# Side-chain replacements in a nanobody against an Amycolatopsis cupin

The target is a cupin domain-containing protein from Amycolatopsis.

Target sequence: MSLVTLSEAPAIDNNNGFVFRPLAVPSRGSTELAIWQLEVAPGAKSERHTVSKEEVFLLRAGSISIEVGDEAHSPAVGDAVILPPETPLLLSNPGDEPAVLTVCTSRGIEGKLNGMVIAPPWAQ

Starting nanobody, numbered sequentially along its chain: QVQLQESGGGLVEAGGSLRLSCLGSGLITSLYPVGWFRQAPGKEREFVASIRTSSGITNYADSVKGRFTISRDNAKNTVYLQMSSLKPEDTAVYYCAGAYSTGSSVWGQGTQVTVSS

In silico complex, binder last:
């Protein structure tokens, strides 16, 4: 199947202000890539963590602060932020509207938070 | 939001065994994964072991491989850490923690483990 629809994507929401919707992921037909939508609620902030593979964050709506290592970025809508593997990441939405991002990475990406290895279900 | 509560800590002789329990107030299967950390006085908190609650896949720090076993019982909403061949250097406060996402976690209050020589 070459067309995957966002309208059919399940939402993964654990009441932490981050909602993930798998889009082009292996369970939905991709072979090499994992792509999902991320919505970040107003005021939500992640913990500092790393991922095992390169991630690209494309801002689609709202505003977001993205820390990559020691660098803080406030991309405009349409901009992309590149996260190299094993580089500290912190996402926060300091605004009062939801931020919507497309996140692109390679199949098999894992996160690491405080030594815990996370196989994100939205990337499967 | 899931809350985590540890139990089973105490005083044990070197070479002994102890089992820690981590009880969730909500479904631990909403966490990806659940794990154990420890902090000795004057040291940084360190990773011990984790388990992916839906798949059962485990991961261990090198310092505990072969001695500690993490497991879960999803029906009891509990994650366990079976510790054996304990050494004085395993003395620490042990914390249960879980992650909702790569950037969000919850932590218990800790349980003391003391290994006497």
């Amino acid at each position: 199947m070459s067309l995957v629809t966002l309208s059919e994507a399940p939402a993964i929401d654990n009441n932490n202000g981050f909602v993930f919707r798998p889009l082009a992921v292996p369970s939905r037909g991709s072979t090499e890539l994992a792509i999902w939508q991320l919505e970040v609620a107003p005021g939500a902030k992640s913990e500092r963590h790393t991922v095992s593979k390169e991630e690209v964050f494309l801002l689609r709506a709202g505003s977001i602060s993205i820390e990559v290592g020691d660098e803080a970025h406030s991309p405009a809508v349409g901009d992309a932020v590149i996260l190299p593997p094993e580089t500290p990441l912190l996402l926060s939405n300091p605004g009062d509207e939801p931020a919507v991002l497309t996140v692109c990475t390679s199949r098999g990406i894992e996160g690491k938070l405080n030594g815990m290895v996370i196989a994100p279900p939205w990337a499967q | 939001q899931v809350q985590l509560q540890e139990s089973g800590g105490g005083l044990v002789e070197a070479g002994g065994s102890l089992r820690l329990s981590c009880l969730g107030s909500g479904l631990i299967t909403s966490l990806y994964p659940v794990g154990w950390f420890r902090q000795a006085p004057g040291k940084e908190r360190e990773f011990v072991a984790s388990i992916r609650t839906s798949s059962g896949i485990t991961n261990y720090a090198d310092s505990v491989k072969g001695r500690f076993t993490i497991s879960r019982d999803n029906a009891k909403n509990t994650v366990y850490l079976q510790m054996s061949s304990l050494k004085p250097e395993d003395t620490a406060v042990y914390y249960c923690a879980g992650a909702y996402s790569t950037g969000s976690s919850v932590w218990g209050q800790g349980t003391q483990v003391t290994v006497s020589s």

All structures and effects on binding described here are computational judgements of a predicted interface, not measurements.

## 1. Gly103Tyr

Gly103Tyr, in the binder's CDR3, is predicted to strengthen binding and becomes the baseline. Glycine offers only a backbone hydrogen bond to target Glu47. Tyrosine keeps that bond and packs against target Phe18, Phe20, Leu38, Ser46, His49 and Leu91. Filling this largely hydrophobic pocket probably outweighs the hydrogen bonds lost elsewhere to target Asn14 and Asn16.

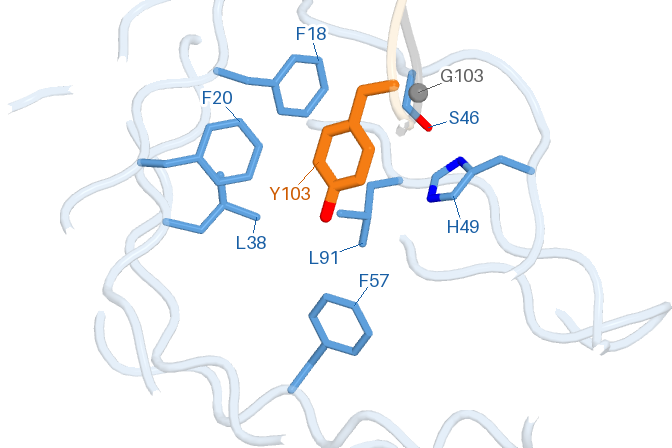
Gly103Tyr (old side chain gray, new orange) is shown with target Phe18, Phe20, His49 and Leu91 (blue). Each close-up shows one of several predicted models, with close polar atoms joined by dashes; the text follows the consensus of the predictions, so the two can differ.

## 2. Gly35Ser and Ser105Pro

With Gly35Ser in CDR1 and Ser105Pro in CDR3, the modelled interaction gets much weaker. No reliable pose emerges. In the baseline, binder Gly35 grazes target Met116, while binder Ser105 hydrogen-bonds to target Glu47 through backbone and side chain. Proline lacks both the amide hydrogen and the hydroxyl, a plausible cause, although serine at 35 may contribute.

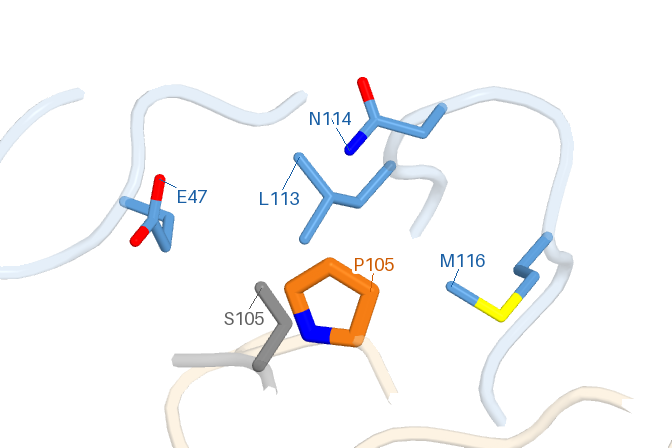
Ser105Pro is shown with target Glu47, Leu113, Asn114 and Met116.

## 3. Pro33Leu, Gly98Asn and Ser101Trp

Combining Pro33Leu in CDR1 with Gly98Asn and Ser101Trp in CDR3 gives a far poorer predicted binder. The original proline rests on target Met116 and Ile118, the glycine brushes Met116, and the serine meets target Trp122. Every replacement adds bulk, so crowding is possible, but the complex is too uncertain to show it.

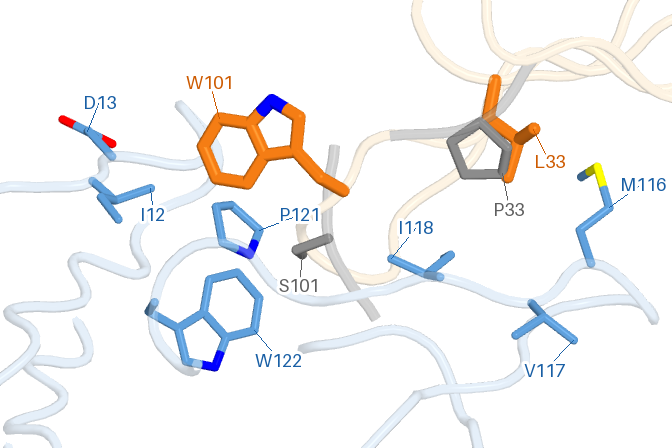
Ser101Trp and Pro33Leu appear with target Met116, Ile118, Pro121 and Trp122.

## 4. Tyr100Phe, Ser101Thr and Tyr103Trp

The CDR3 replacements Tyr100Phe, Ser101Thr and Tyr103Trp are together expected to hurt. Phenylalanine retains contact with target Asn14, and threonine adds a hydrogen bond to it. Tryptophan leaves the target's Phe18 pocket to lie against His49, Gly111, Ile118 and Trp122, while binder Thr102 loses its hold on target His49. The larger ring may be displacing its neighbour.

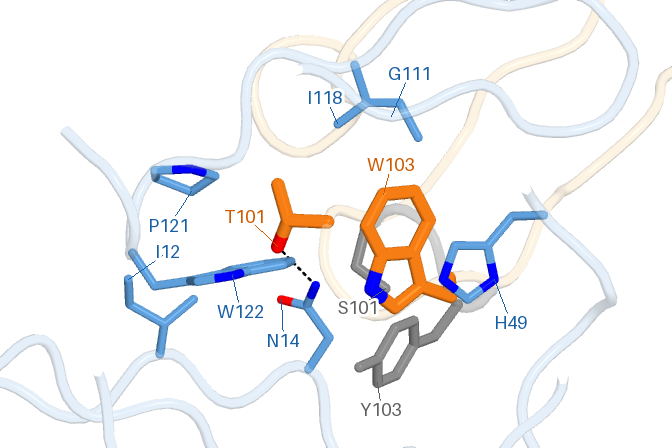
Tyr103Trp and Ser101Thr appear with target Asn14, His49, Ile118 and Trp122.

## 5. Tyr103Leu and Ser105Leu

Pairing Tyr103Leu with Ser105Leu is predicted to weaken binding. Binder Leu103 still reaches target Phe18 and Phe20 but falls short of Leu38 and Leu91. Binder Leu105 trades hydrogen bonds to target Glu47 for packing on target Leu113. Either the emptier pocket or the lost polar anchor could be responsible.

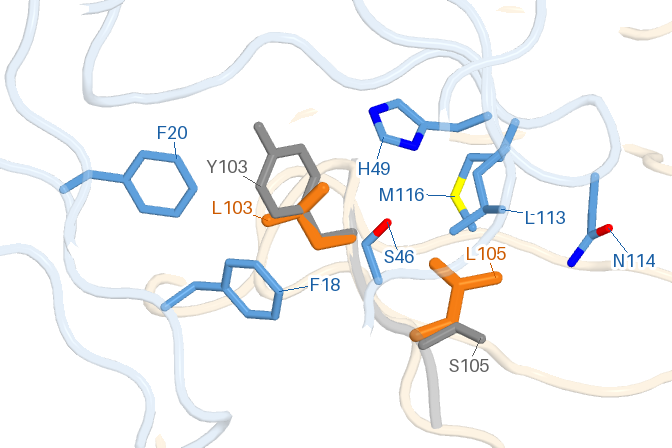
Tyr103Leu and Ser105Leu are shown with target Phe18, Phe20, His49 and Leu113.

## 6. Tyr32Ile and Val34Ile

Tyr32Ile and Val34Ile, both in CDR1, yield a better predicted binder and are carried forward. Their own contacts explain little: Ile32 gives up the tyrosine's packing on target Pro121, and Ile34 only skims target Met116. The benefit may be indirect, since binder Arg52 now meets target Val117 and binder Ala99 meets Met116.

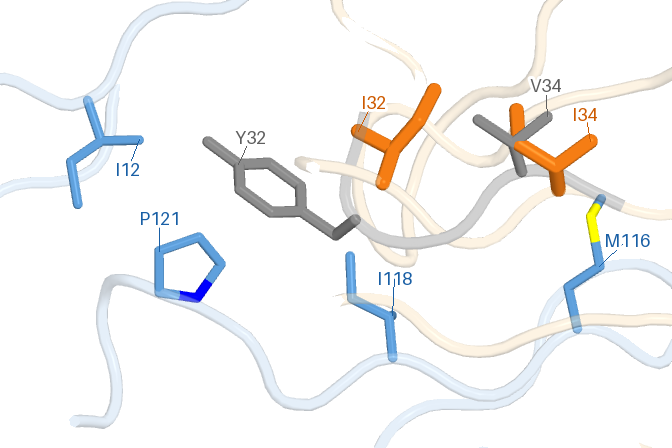
Tyr32Ile and Val34Ile appear with target Ile12, Met116, Ile118 and Pro121.

## 7. Ser50Ala and Ser54Ile

A design with Ser50Ala and Ser54Ile in CDR2 is expected to be a weaker binder. Binder position 50 loses a glancing contact with target Gly115, and position 54 has no persistent partner before or after. Binder Ala99 leaves target Met116, but binder Ile32 gains packing, so the contacts offer no clear explanation.

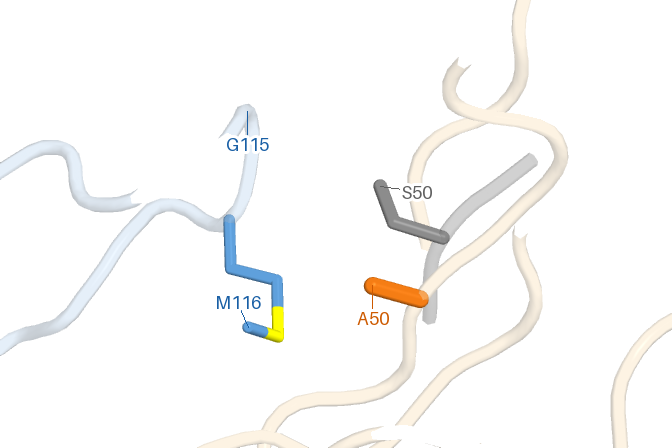
Ser50Ala is shown with target Gly115 and Met116.

## 8. Thr102Asn

Thr102Asn in CDR3 leaves predicted binding about the same. Asparagine preserves the backbone hydrogen bond to target His49, adds one through its side chain, and exchanges target Ile118 for Trp122. Meanwhile binder Ser104 loses its bond to target Asn16, so gains and losses may cancel. The baseline keeps threonine.

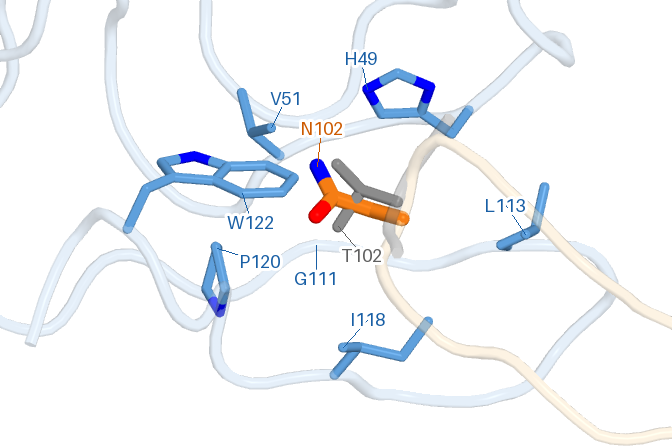
Thr102Asn appears with target His49, Gly111, Ile118 and Trp122.

## 9. Ile57Arg, Thr102Asn and Ser104Gln

Ile57Arg in CDR2, with Thr102Asn and Ser104Gln, is predicted to weaken binding greatly. The arginine, like the isoleucine, makes no lasting contact. Binder Asn102 moves from target His49 to Asn14 and Asn16, and binder Gln104 packs on Asn16 without serine's hydrogen bond. Binder Tyr103 loses target Phe18 and Phe20, suggesting a poorly compensated loop rearrangement.

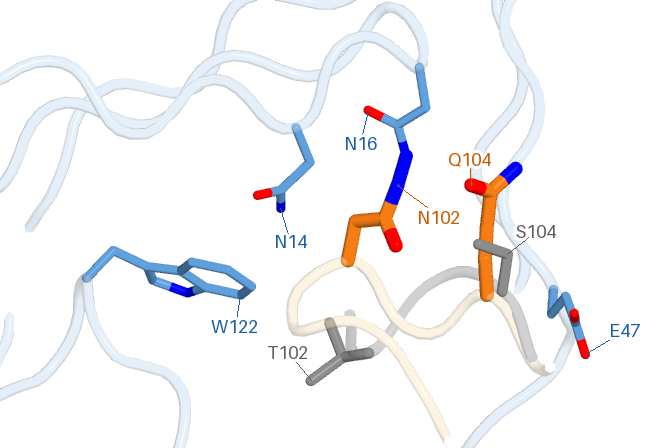
Thr102Asn and Ser104Gln appear with target Asn14 and Asn16, the old binder overlaid on the new pose.

## 10. Ala97Val, Ser101Glu and Thr102His

The modelled interaction gets weaker with Ala97Val, Ser101Glu and Thr102His in CDR3. Valine packs more fully on target Met116, glutamate hydrogen-bonds to target Asn14 and Asn16, and histidine abandons target His49 for Asn16 and Phe18. The pose shifts and binder Tyr103 leaves its pocket, a cost the new contacts apparently do not repay.

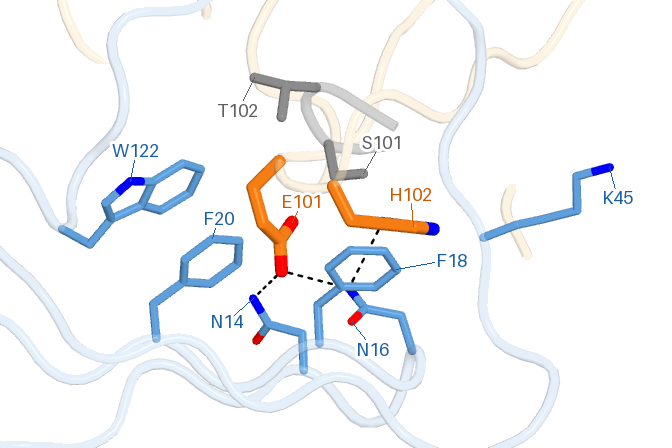
Thr102His and Ser101Glu appear with target Asn14, Asn16 and Phe18, the old binder overlaid on the new pose.

## 11. Ile34Val and Tyr100Phe

Ile34Val with Tyr100Phe makes little difference to predicted binding, and neither is kept. Binder position 34 still skims target Met116, and the ring at 100 still meets target Asn14. The tyrosine hydroxyl thus seems dispensable, and the reversion hints that Tyr32Ile matters more than Val34Ile in trial 6.

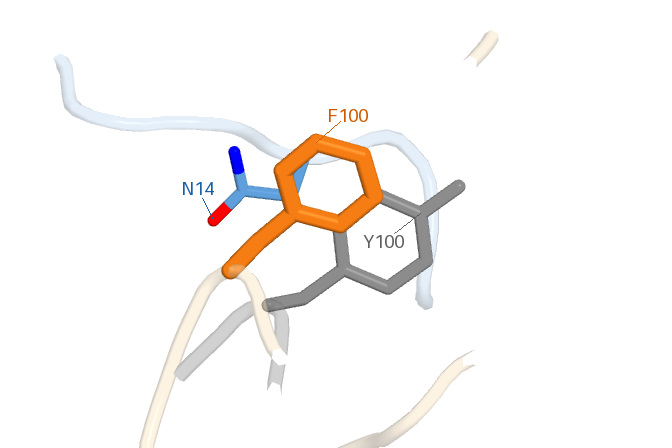
Tyr100Phe is shown with target Asn14.

## 12. Ile28Leu and Thr102Asn

Ile28Leu in CDR1 with Thr102Asn gives a comparable predicted binder, leaving the baseline in place. Neither side chain at binder position 28 engages the target consistently. Asparagine repeats the exchange of trial 8, gaining a bond to target His49 while binder Ser104 loses its bond to target Asn16.

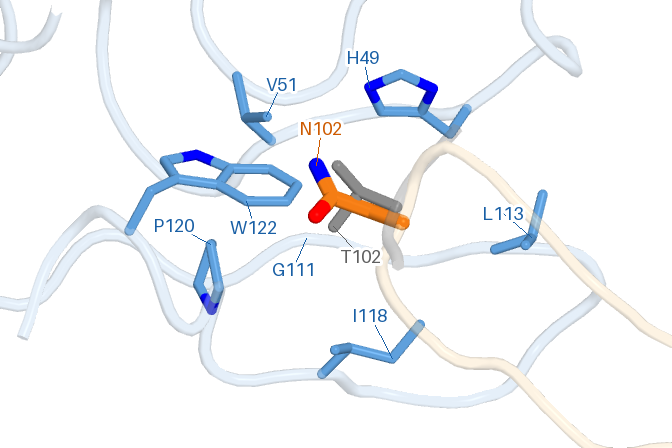
Thr102Asn is drawn with target His49, Gly111 and Trp122.

## 13. Pro33Ala and Ser104Gln

Pro33Ala and Ser104Gln are together expected to help, and both enter the baseline. Alanine packs on target Met116 instead of Ile118. Where serine bonds to target Asn16, the longer glutamine packs on it and hydrogen-bonds to the backbone and side chain of target Asn14. The pose shifts, with binder Thr102 releasing target His49 and binder Tyr103 reaching target Gly111. Removing the rigid proline may ease this adjustment, though neither replacement is tested alone.

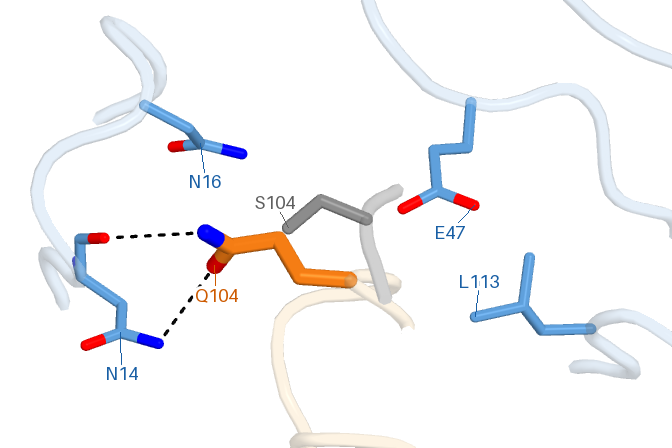
Ser104Gln appears with target Asn14, Asn16, Glu47 and Leu113.

## 14. Arg52Ala, Tyr100Ile and Thr102Asn

With Arg52Ala in CDR2, Tyr100Ile and Thr102Asn, the modelled interaction gets stronger, and all are retained. Alanine loosens the arginine's contact with target Val117, and binder position 100 stays peripheral. Asparagine exchanges threonine's packing on target Asn14 for Asn16 and Phe18, and hydrogen-bonds to the Asn16 backbone. Neutral in trial 8, it may suit the shifted pose, or the smaller residues at 52 and 100 may let the binder settle.

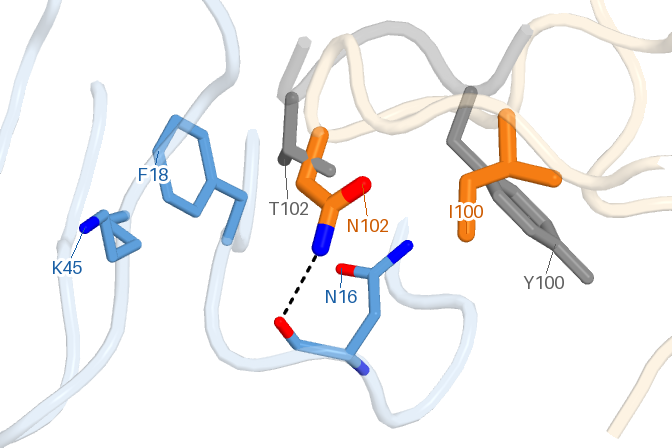
Thr102Asn and Tyr100Ile appear with target Asn16, Phe18 and Lys45, the old binder overlaid on the new pose.

## 15. Ala99Phe and Ser105Asn

Ala99Phe and Ser105Asn in CDR3 produce a far poorer predicted binder. It cannot be placed on the target with confidence. Phenylalanine may be too large where alanine meets target Ile118, and asparagine may fail to reproduce serine's hydrogen bonds to target Glu47.

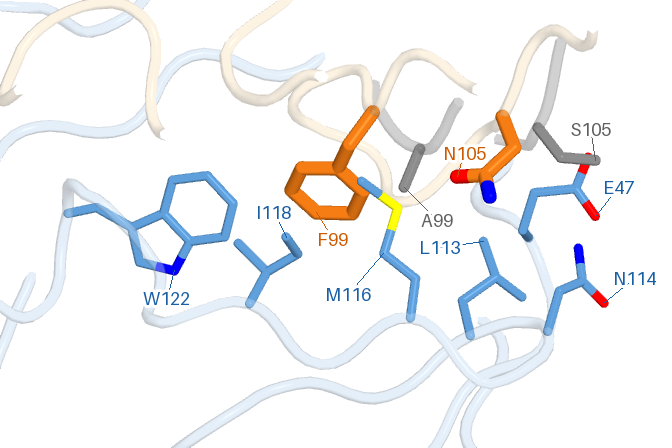
Ala99Phe and Ser105Asn are shown with target Glu47, Met116 and Ile118.

## 16. Asn102Asp, Tyr103Phe and Gln104Tyr

Asn102Asp, Tyr103Phe and Gln104Tyr are together expected to hurt severely. The baseline's Tyr103 now lies against target His49, Gly111, Ile118 and Trp122, whereas phenylalanine returns to the Phe18 pocket. Aspartate moves to target His49 and the new tyrosine to target Asn16, forfeiting hydrogen bonds to the target backbone at Asn16 and Lys45, respectively. Refilling the pocket apparently cannot offset these losses.

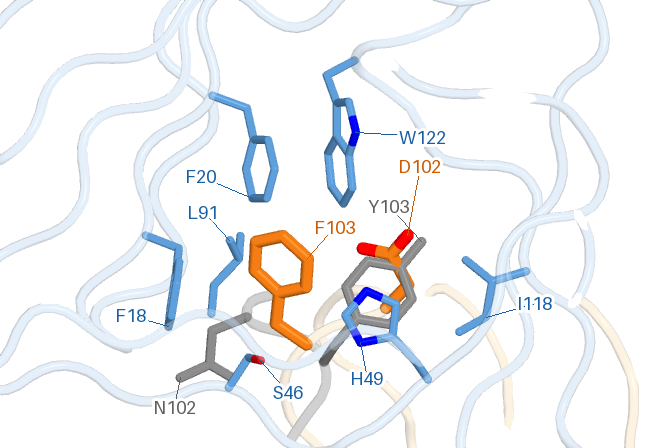
Tyr103Phe and Asn102Asp appear with target Phe18, Phe20, His49 and Trp122.

## 17. Gly35Asn and Gln104Asn

Gly35Asn with Gln104Asn is predicted to weaken binding sharply. Binder Asn35 presses on target Met116, while the shorter amide at 104 loses the bond to target Lys45 and packs on target Asn16. The pose shifts, and binder framework residue Phe47 loses target Gly115 and Met116, perhaps because position 35 has little room for a side chain.

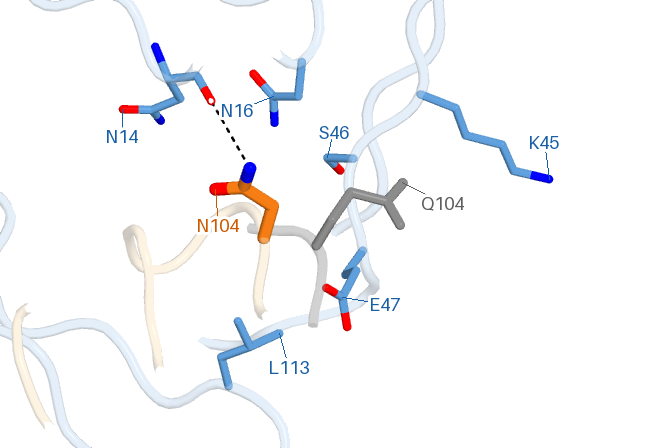
Gln104Asn is shown with target Asn16, Lys45 and Glu47.

## The final design and what the predictions favor

The design from trial 14 is the best overall and a far better predicted binder than the start. It carries Tyr32Ile, Pro33Ala, Val34Ile, Arg52Ala, Tyr100Ile, Thr102Asn, Gly103Tyr and Ser104Gln.

Final sequence: QVQLQESGGGLVEAGGSLRLSCLGSGLITSLIAIGWFRQAPGKEREFVASIATSSGITNYADSVKGRFTISRDNAKNTVYLQMSSLKPEDTAVYYCAGAISNYQSVWGQGTQVTVSS

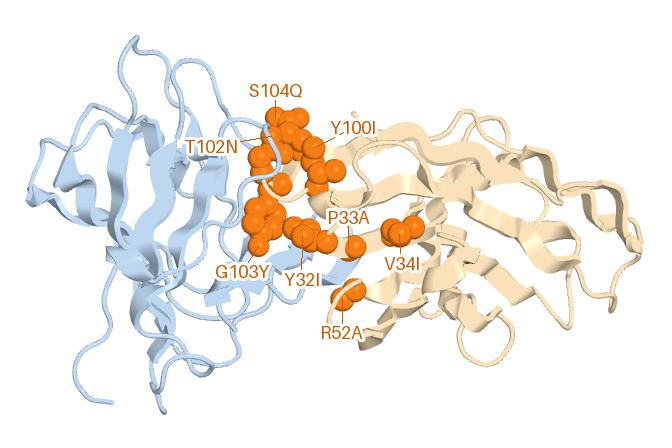
The final complex shows the target in pale blue, the binder in pale orange and the replaced side chains as orange spheres.

The predictions favor tyrosine at binder position 103, the only replacement with an isolated benefit. Its backbone bonds to target Glu47, and its ring stays against target His49 while moving from the Phe18 pocket to Ile118 and Trp122. Around it they favor neutral hydrogen-bonding residues: binder Ser101 for target Asn14 and Asn16, Asn102 and Gln104 for the target backbone at Asn16 and Lys45, and Ser105 for target Glu47. The value of these amides seems to depend on the surrounding sequence.

The target stretch from Asn114 to Pro121 is best covered, in these models, by binder Ile32, framework Phe37 and Phe47, and small Ala97 and Ala99, with binder Ser50 and Asn59 bonding to its backbone. The predictions discourage replacing Ser105, exchanging Tyr103, or adding bulk at binder positions 33, 35, 98 and 99, although each caution rests on replacements made in combination.